# Designing a nanobody against UPF0235 protein DMG21_15615

The target is UPF0235 protein DMG21_15615, from an Acidobacteriota bacterium.

Target sequence: MTDFRIEGKNLTFWVTVKPKSSRERLSTSSSGELCLAVHAPPVEGLANQACVRLLAESLGLPKNSIAIVAGRRSRRKLIRISGNACAGALSKLKALAGEGRSNR

Starting nanobody, numbered sequentially along the chain: EVQLVESGGGLVQAGGSLRLSCAASGSISSFRLMGWYRQAPGKQRVVVASISSGGITLYSNSVKGRFTISRDNAKNTVYLQMNSLKPEDTAVYYCWLTGLSGAEYWGQGTQVTVSS

Predicted complex (target, then binder):
């Protein structure tokens, strides 16, 4: 279950990056974790660039609104989305996790 | 300035299929995402599916496996194939597009009604 933290115009959340994937996608695991499958090999820098790029593309955001703020050498990375993009990003991420979390 | 025109909505029995289309016109040379939101009565508008200019798709958990988004770049048109429809899919479906600047554009909406 992914925890989304909002402070002002900053949205933070964890993702797990799966390198060397045949298909690039943002998805959720059965446990509710956000997962990024990327083509990039597990090489420092390349995986981080692919992570930021895939998030930006999947969520429709400029890359400069996205930073890795922890776990740059780990497959589990803490992401920060900043600025006016936060609300739109949050809505899309919640849709991946399931619309009905609070509705039932 | 971008205009979005939806088509393909209607009434269908549960288990049936519909295909929505959305054509984008106007001053569009490129975009970040195109896709579909829906709004059921009394609920917030939520994302259903999107596709990036590079072809990366995203689906809400509630439609994954039943709906397929696709795109024809030559016509600036996106499609939503909706299979195995359920009464819970009843909503107004809005085409939506995000430009490179982050500007968002919305269609007028098309009604989809799924009867049991």

All structures and binding outcomes here are computed predictions, and none comes from an experiment.

## What comes of S to G at position 53, Y to H at 59 and A to R at 103?

Result: The candidate outperforms the starting design in silico, and all three changes are kept. The contacts do not explain why. Binder positions 53 (CDR2) and 103 (CDR3) make no lasting contact before or after, and H59 in CDR2 only grazes the target's L96, as the tyrosine did.

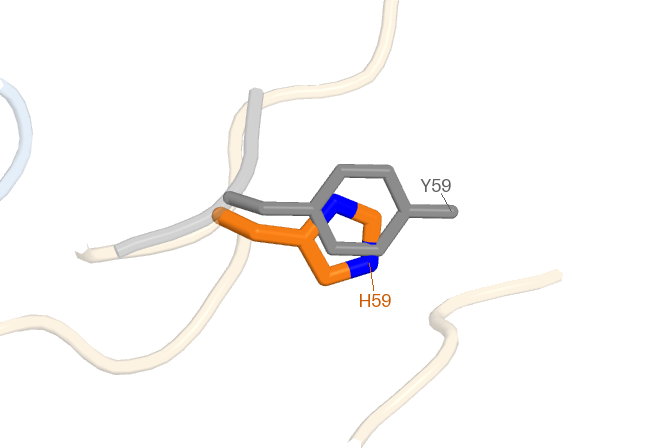
Y to H at position 59, with the old side chain gray and the new one orange; target residues, blue in these close-ups, are too distant to appear. Dashes in these pictures mark polar contacts in a single prediction; the text counts only contacts that most of the models share.

## How do S to W at position 50 and T to E at 57 fare?

Result: Predicted affinity increases over the best design so far, and both CDR2 changes carry forward. The small serine only brushed the target's S58. Tryptophan hydrogen-bonds to that residue's backbone and lies against the target's K92 and L96, so its large ring plausibly fills space between two helices. Binder position 57 stays clear of the target, making W50 the likelier cause, though this candidate cannot separate them.

Elsewhere, the binder's L58 gains contact with the target's L26 and S58. The binder's R32 loses its hydrogen bond to the target's L61 backbone and its contact with P62.

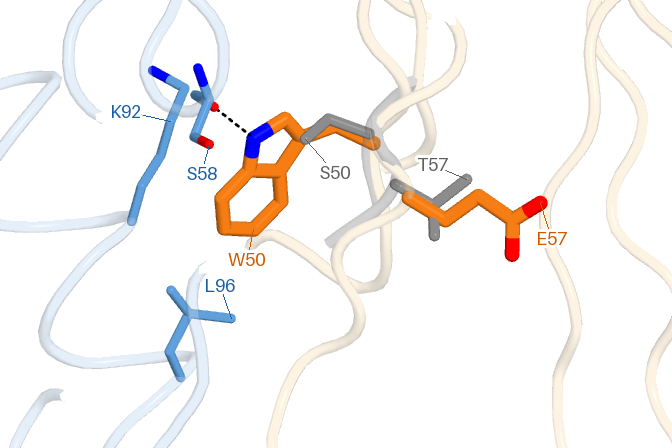
S to W at position 50 and T to E at 57, with target S58, K92 and L96.

## What happens with I to N at position 56?

Result: Computed binding goes down sharply, and no reliable pose emerges. In the best design so far, this CDR2 isoleucine rests against L54 and E57 on a target helix. Asparagine is similar in size but polar, so it probably makes a poor cover for that patch of hydrocarbon.

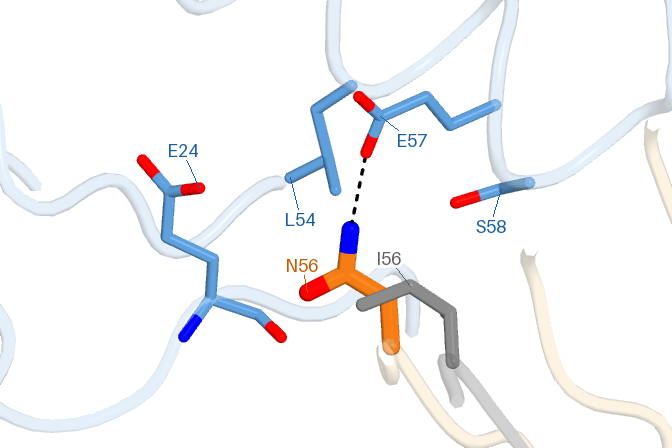
I to N at position 56, with target E24, L54, E57 and S58.

## What about S to L at position 52, I to L at 56 and H to N at 59?

Result: This candidate underperforms the best design so far by a wide margin in silico, and its placement is uncertain. The binder's S52 hydrogen-bonds to the target's E57, which a leucine side chain cannot do. Leucine at 56 stays hydrophobic but branches differently, while position 59 has little contact to lose. The missing hydroxyl is a reasonable suspect, but none of these CDR2 changes is tested alone.

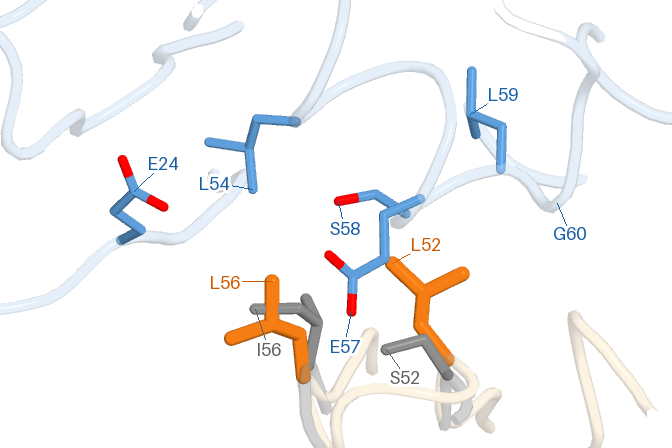
S to L at position 52 and I to L at 56, laid onto the earlier pose, with target L54, E57 and S58.

## What does G to R at position 54 do?

Result: Predicted affinity is higher, and this becomes the best design so far. The CDR2 glycine already hydrogen-bonds to the target's E57 through its backbone. Arginine preserves that bond and adds a long side chain that lies against the glutamate. The extra contact probably helps, and positive charge may suit the acidic neighbor, although no salt bridge appears.

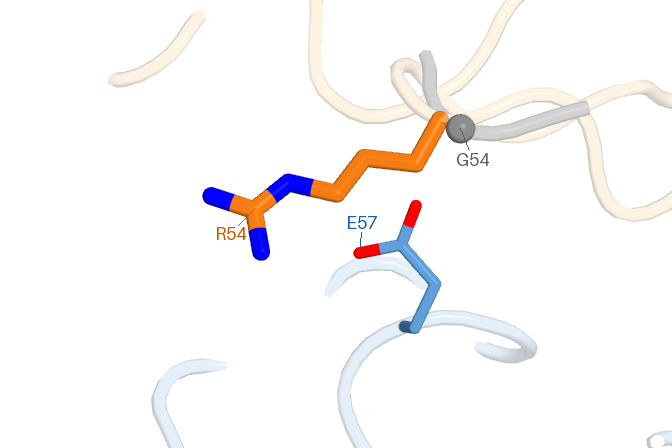
G to R at position 54, with target E57.

## How do L to I at position 33, S to L at 52 and I to V at 56 fare?

Result: Predicted affinity decreases steeply, with no dependable pose. The binder's L33, in CDR1, sits against the target's L59, G60 and K92, and isoleucine may fit differently because it branches closer to the backbone. Valine shortens the side chain that meets the target's E57. Leucine at 52 again removes a hydrogen bond to that glutamate, which strengthens the suspicion without proving it.

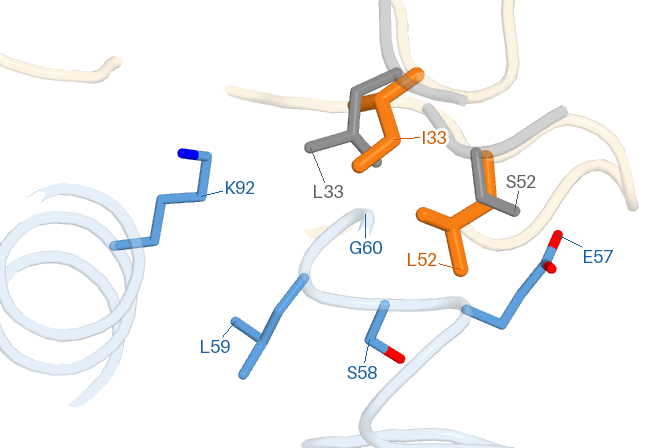
L to I at position 33 and S to L at 52, laid onto the earlier pose, with target E57, L59, G60 and K92.

## What follows from W to S at position 50?

Result: Computed binding goes far down from the best design so far. Serine hardly reaches the target's S58, giving up the hydrogen bond to its backbone and the packing against K92 and L96. The binder's L58 also loses contact with the target's S58.

The binder's R54 trades its backbone hydrogen bond for a salt bridge with the target's E57, and I56 picks up the target's L54, but these gains do not compensate. This lone reversal shows how much the prediction depends on tryptophan.

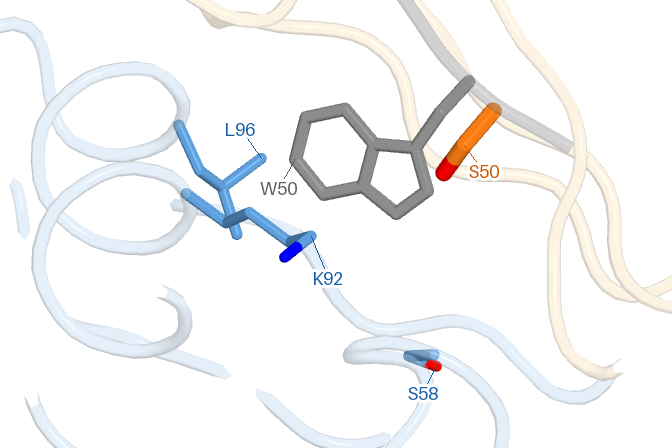
W to S at position 50, with target S58, K92 and L96.

## What comes of W to R at position 50 and R to Y at 54?

Result: Predicted affinity is much lower, and the binder cannot be placed with confidence. Arginine at 50 would put a flexible, positive side chain where the ring meets the target's L96 and the likewise positive K92. Tyrosine at 54 removes the positive charge beside the target's E57. Either could contribute.

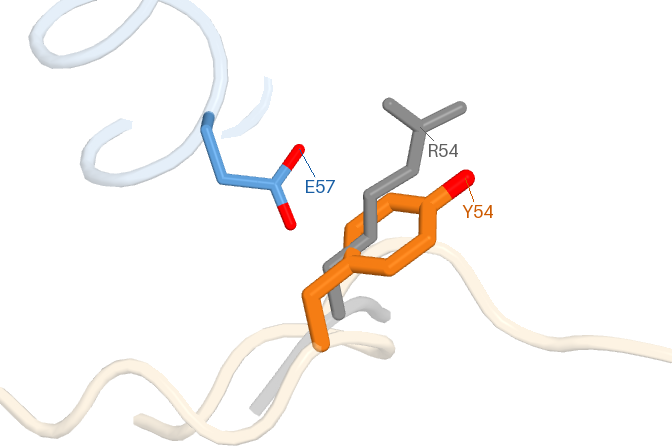
R to Y at position 54, laid onto the earlier pose, with target E57.

## What happens with W to Q at position 96?

Result: Computed binding stays about level, and the best design so far is retained. This CDR3 tryptophan leans on the target's K92, whereas glutamine makes no lasting contact. The binder's Y37 gains a hydrogen bond to that lysine, which may offset the loss, or the ring may simply contribute little.

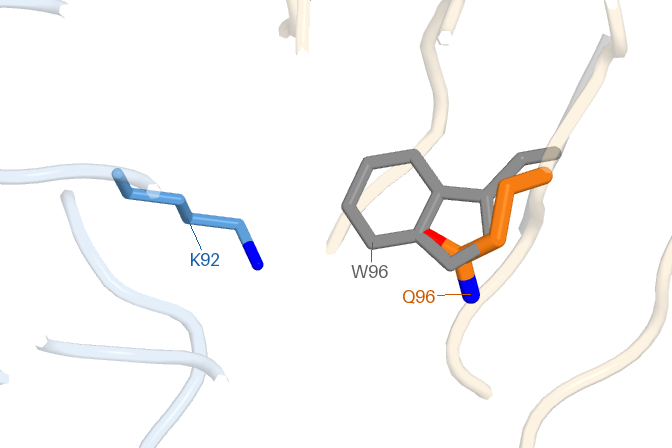
W to Q at position 96, with target K92.

## What about R to K at position 54 and W to H at 96?

Result: Predicted affinity is essentially unchanged, and neither change is adopted. Lysine, also long and positive, keeps both the backbone hydrogen bond and the packing with the target's E57. Histidine loses the contact with the target's K92, again suggesting that tryptophan is dispensable at binder position 96.

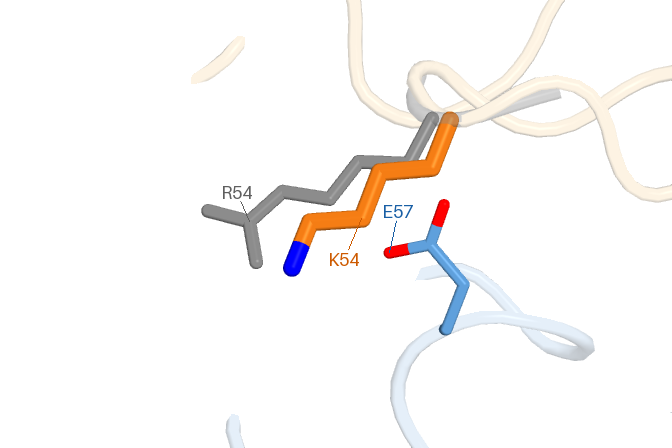
R to K at position 54, with target E57.

## How do L to G at position 33, W to S at 50 and R to F at 54 fare?

Result: In silico, the candidate heavily underperforms the best design so far and finds no convincing pose. Glycine removes the side chain facing the target's L59, G60 and K92, and phenylalanine sets an uncharged ring beside the target's E57. Serine at 50 is already very costly by itself, so the part played by the other two is unclear.

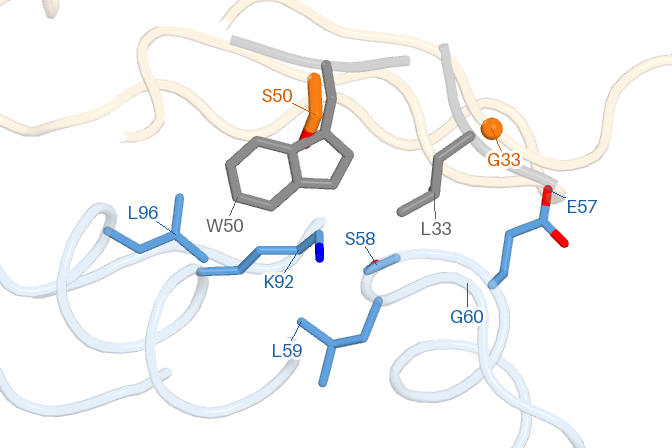
L to G at position 33 and W to S at 50, laid onto the earlier pose, with target S58, L59, G60, K92 and L96.

## What does G to F at position 55 do?

Result: Predicted affinity decreases greatly, and the binder shifts on the target. The CDR2 glycine only skims the target's E57, and phenylalanine gains no stable contact. Glycine permits backbone angles that other residues resist, so it may be shaping the loop or leaving room that a ring would crowd.

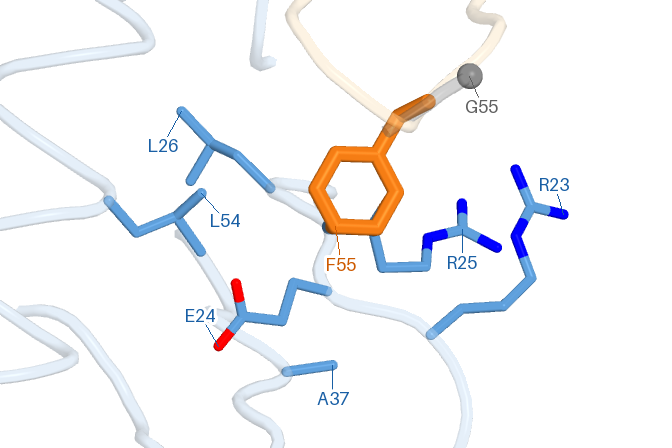
G to F at position 55, with the old binder laid onto the new pose, beside target R23, E24, R25, L26, A37 and L54.

## What follows from W to Y at position 50, R to W at 54 and I to L at 56?

Result: Computed binding goes down substantially. Tyrosine keeps the hydrogen bond to the target's S58 backbone and the contact with K92, but misses L96. Tryptophan at 54 touches the target's E57 without the backbone hydrogen bond, and leucine at 56 meets the target's S58 instead of E57.

The binder's L58 loses the target's L26, while R32 regains its bond to the target's L61 backbone. Several small losses may add up here, even though the replacements at 50 and 56 look conservative.

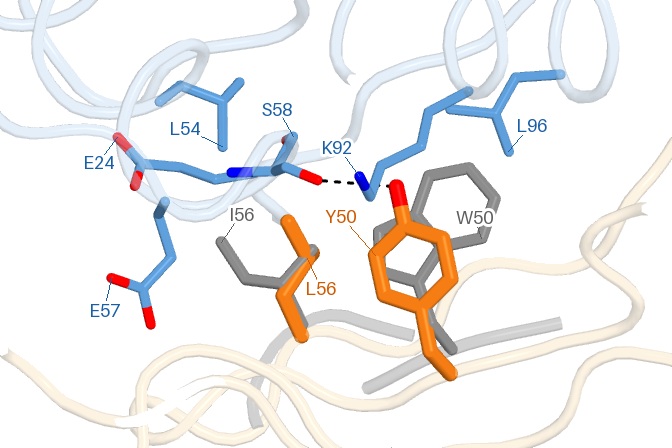
W to Y at position 50 and I to L at 56, with target E57, S58, K92 and L96.

## What comes of S to N at position 52 and G to N at 53?

Result: Predicted affinity is far lower than for the best design so far, and no trustworthy pose is found. The binder's S52 hydrogen-bonds to the target's E57, which G53 just grazes. Asparagine can donate hydrogen bonds too, so polarity alone seems insufficient. Added bulk at either position may disturb the loop's close fit.

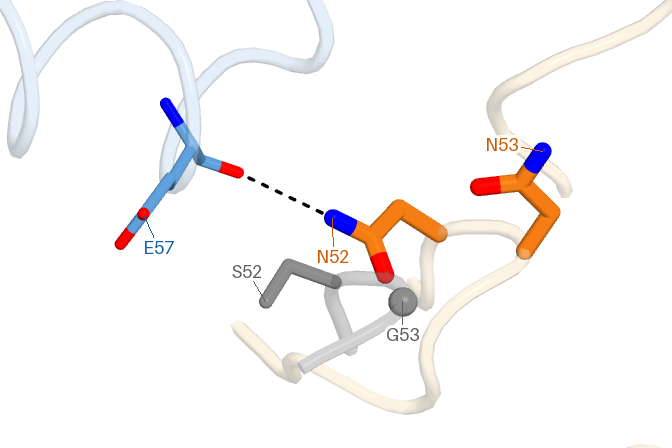
S to N at position 52 and G to N at 53, with target E57.

## What about R to K at position 32, L to V at 33 and L to P at 58?

Result: The candidate strongly underperforms in silico, leaving its pose in doubt. Lysine and valine shorten the CDR1 side chains that cover the target's loop at G60 and P62 and the nearby L59 and K92. Proline replaces a CDR2 leucine touching the target's L26, S58 and L96, and could also distort the binder's backbone. Their separate effects are unknown.

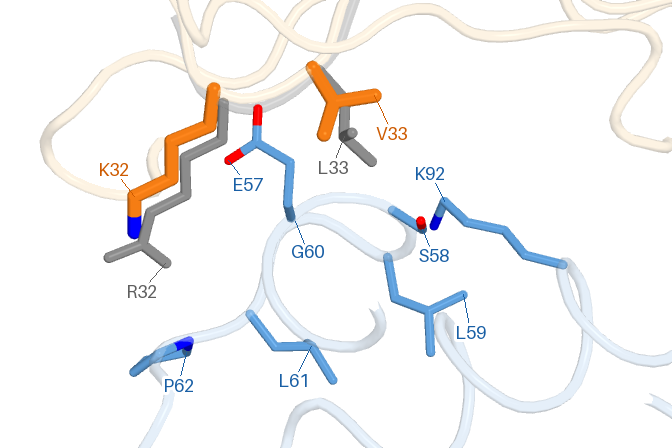
R to K at position 32 and L to V at 33, laid onto the earlier pose, with target L59, G60, P62 and K92.

## How do L to Q at position 33, S to A at 52 and I to V at 56 fare?

Result: Computed binding goes down, so the best design so far stands. Glutamine keeps contact with the target's G60 and adds hydrogen bonds to K92 and the S58 backbone, but loses L59. Alanine touches the target's S58 and gives up the hydrogen bond to E57, while valine only brushes the target's L54 and S58. The binder's R54 swaps packing on the target's E57 for a salt bridge. The new polar contacts apparently fail to make up for the lost fit.

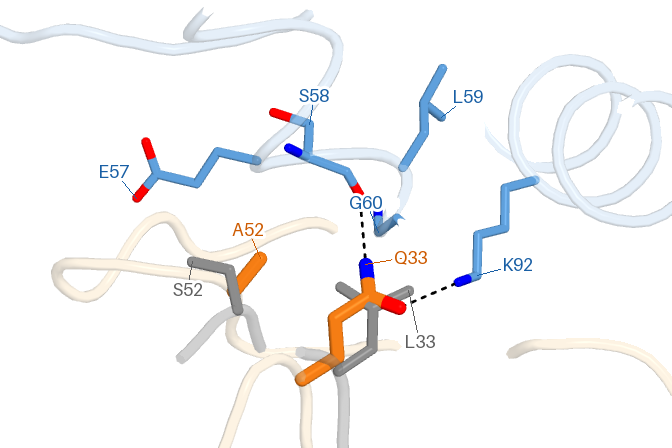
L to Q at position 33 and S to A at 52, with target E57, S58, L59, G60 and K92.

## Which design comes out on top?

The best overall is the candidate that introduces G to R at position 54, which also carries W50, G53, E57, H59 and R103. Its predicted affinity is far higher than the starting design's, and its interface is modelled with confidence.

Final sequence: EVQLVESGGGLVQAGGSLRLSCAASGSISSFRLMGWYRQAPGKQRVVVAWISGRGIELHSNSVKGRFTISRDNAKNTVYLQMNSLKPEDTAVYYCWLTGLSGREYWGQGTQVTVSS

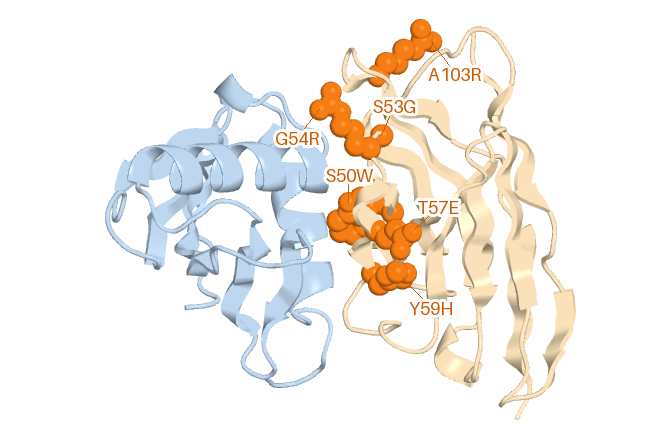
The final complex, with the target pale blue, the binder pale orange and side chains that differ from the start as orange spheres.

## What does this target want from a binder?

The predictions favor a close fit led by CDR2. Tryptophan at binder position 50 reaches the target's S58 backbone, K92 and L96 together. Around the target's E57, they favor a small hydrogen-bond donor at 52 (serine), a long positive side chain at 54 (arginine or lysine), glycine at 55 and isoleucine at 56. The evidence for serine and lysine comes from combined changes.

The binder's R32 and L33 cover the target's surface around G60, and L58 supplies hydrophobic contact with L26 and L96, though none is varied alone. Framework residues also take part, with V47 against the target's K92, and S60 and N61 against A95. Binder position 96 appears tolerant.

The predictions disfavor serine at 50, a bulky ring at 55 and polar asparagine at 56. Candidates with larger residues at 52 or aromatic rings at 54 also fare badly, always alongside other changes. A new salt bridge or hydrogen bond does not rescue computed binding in the candidates that lose this close fit.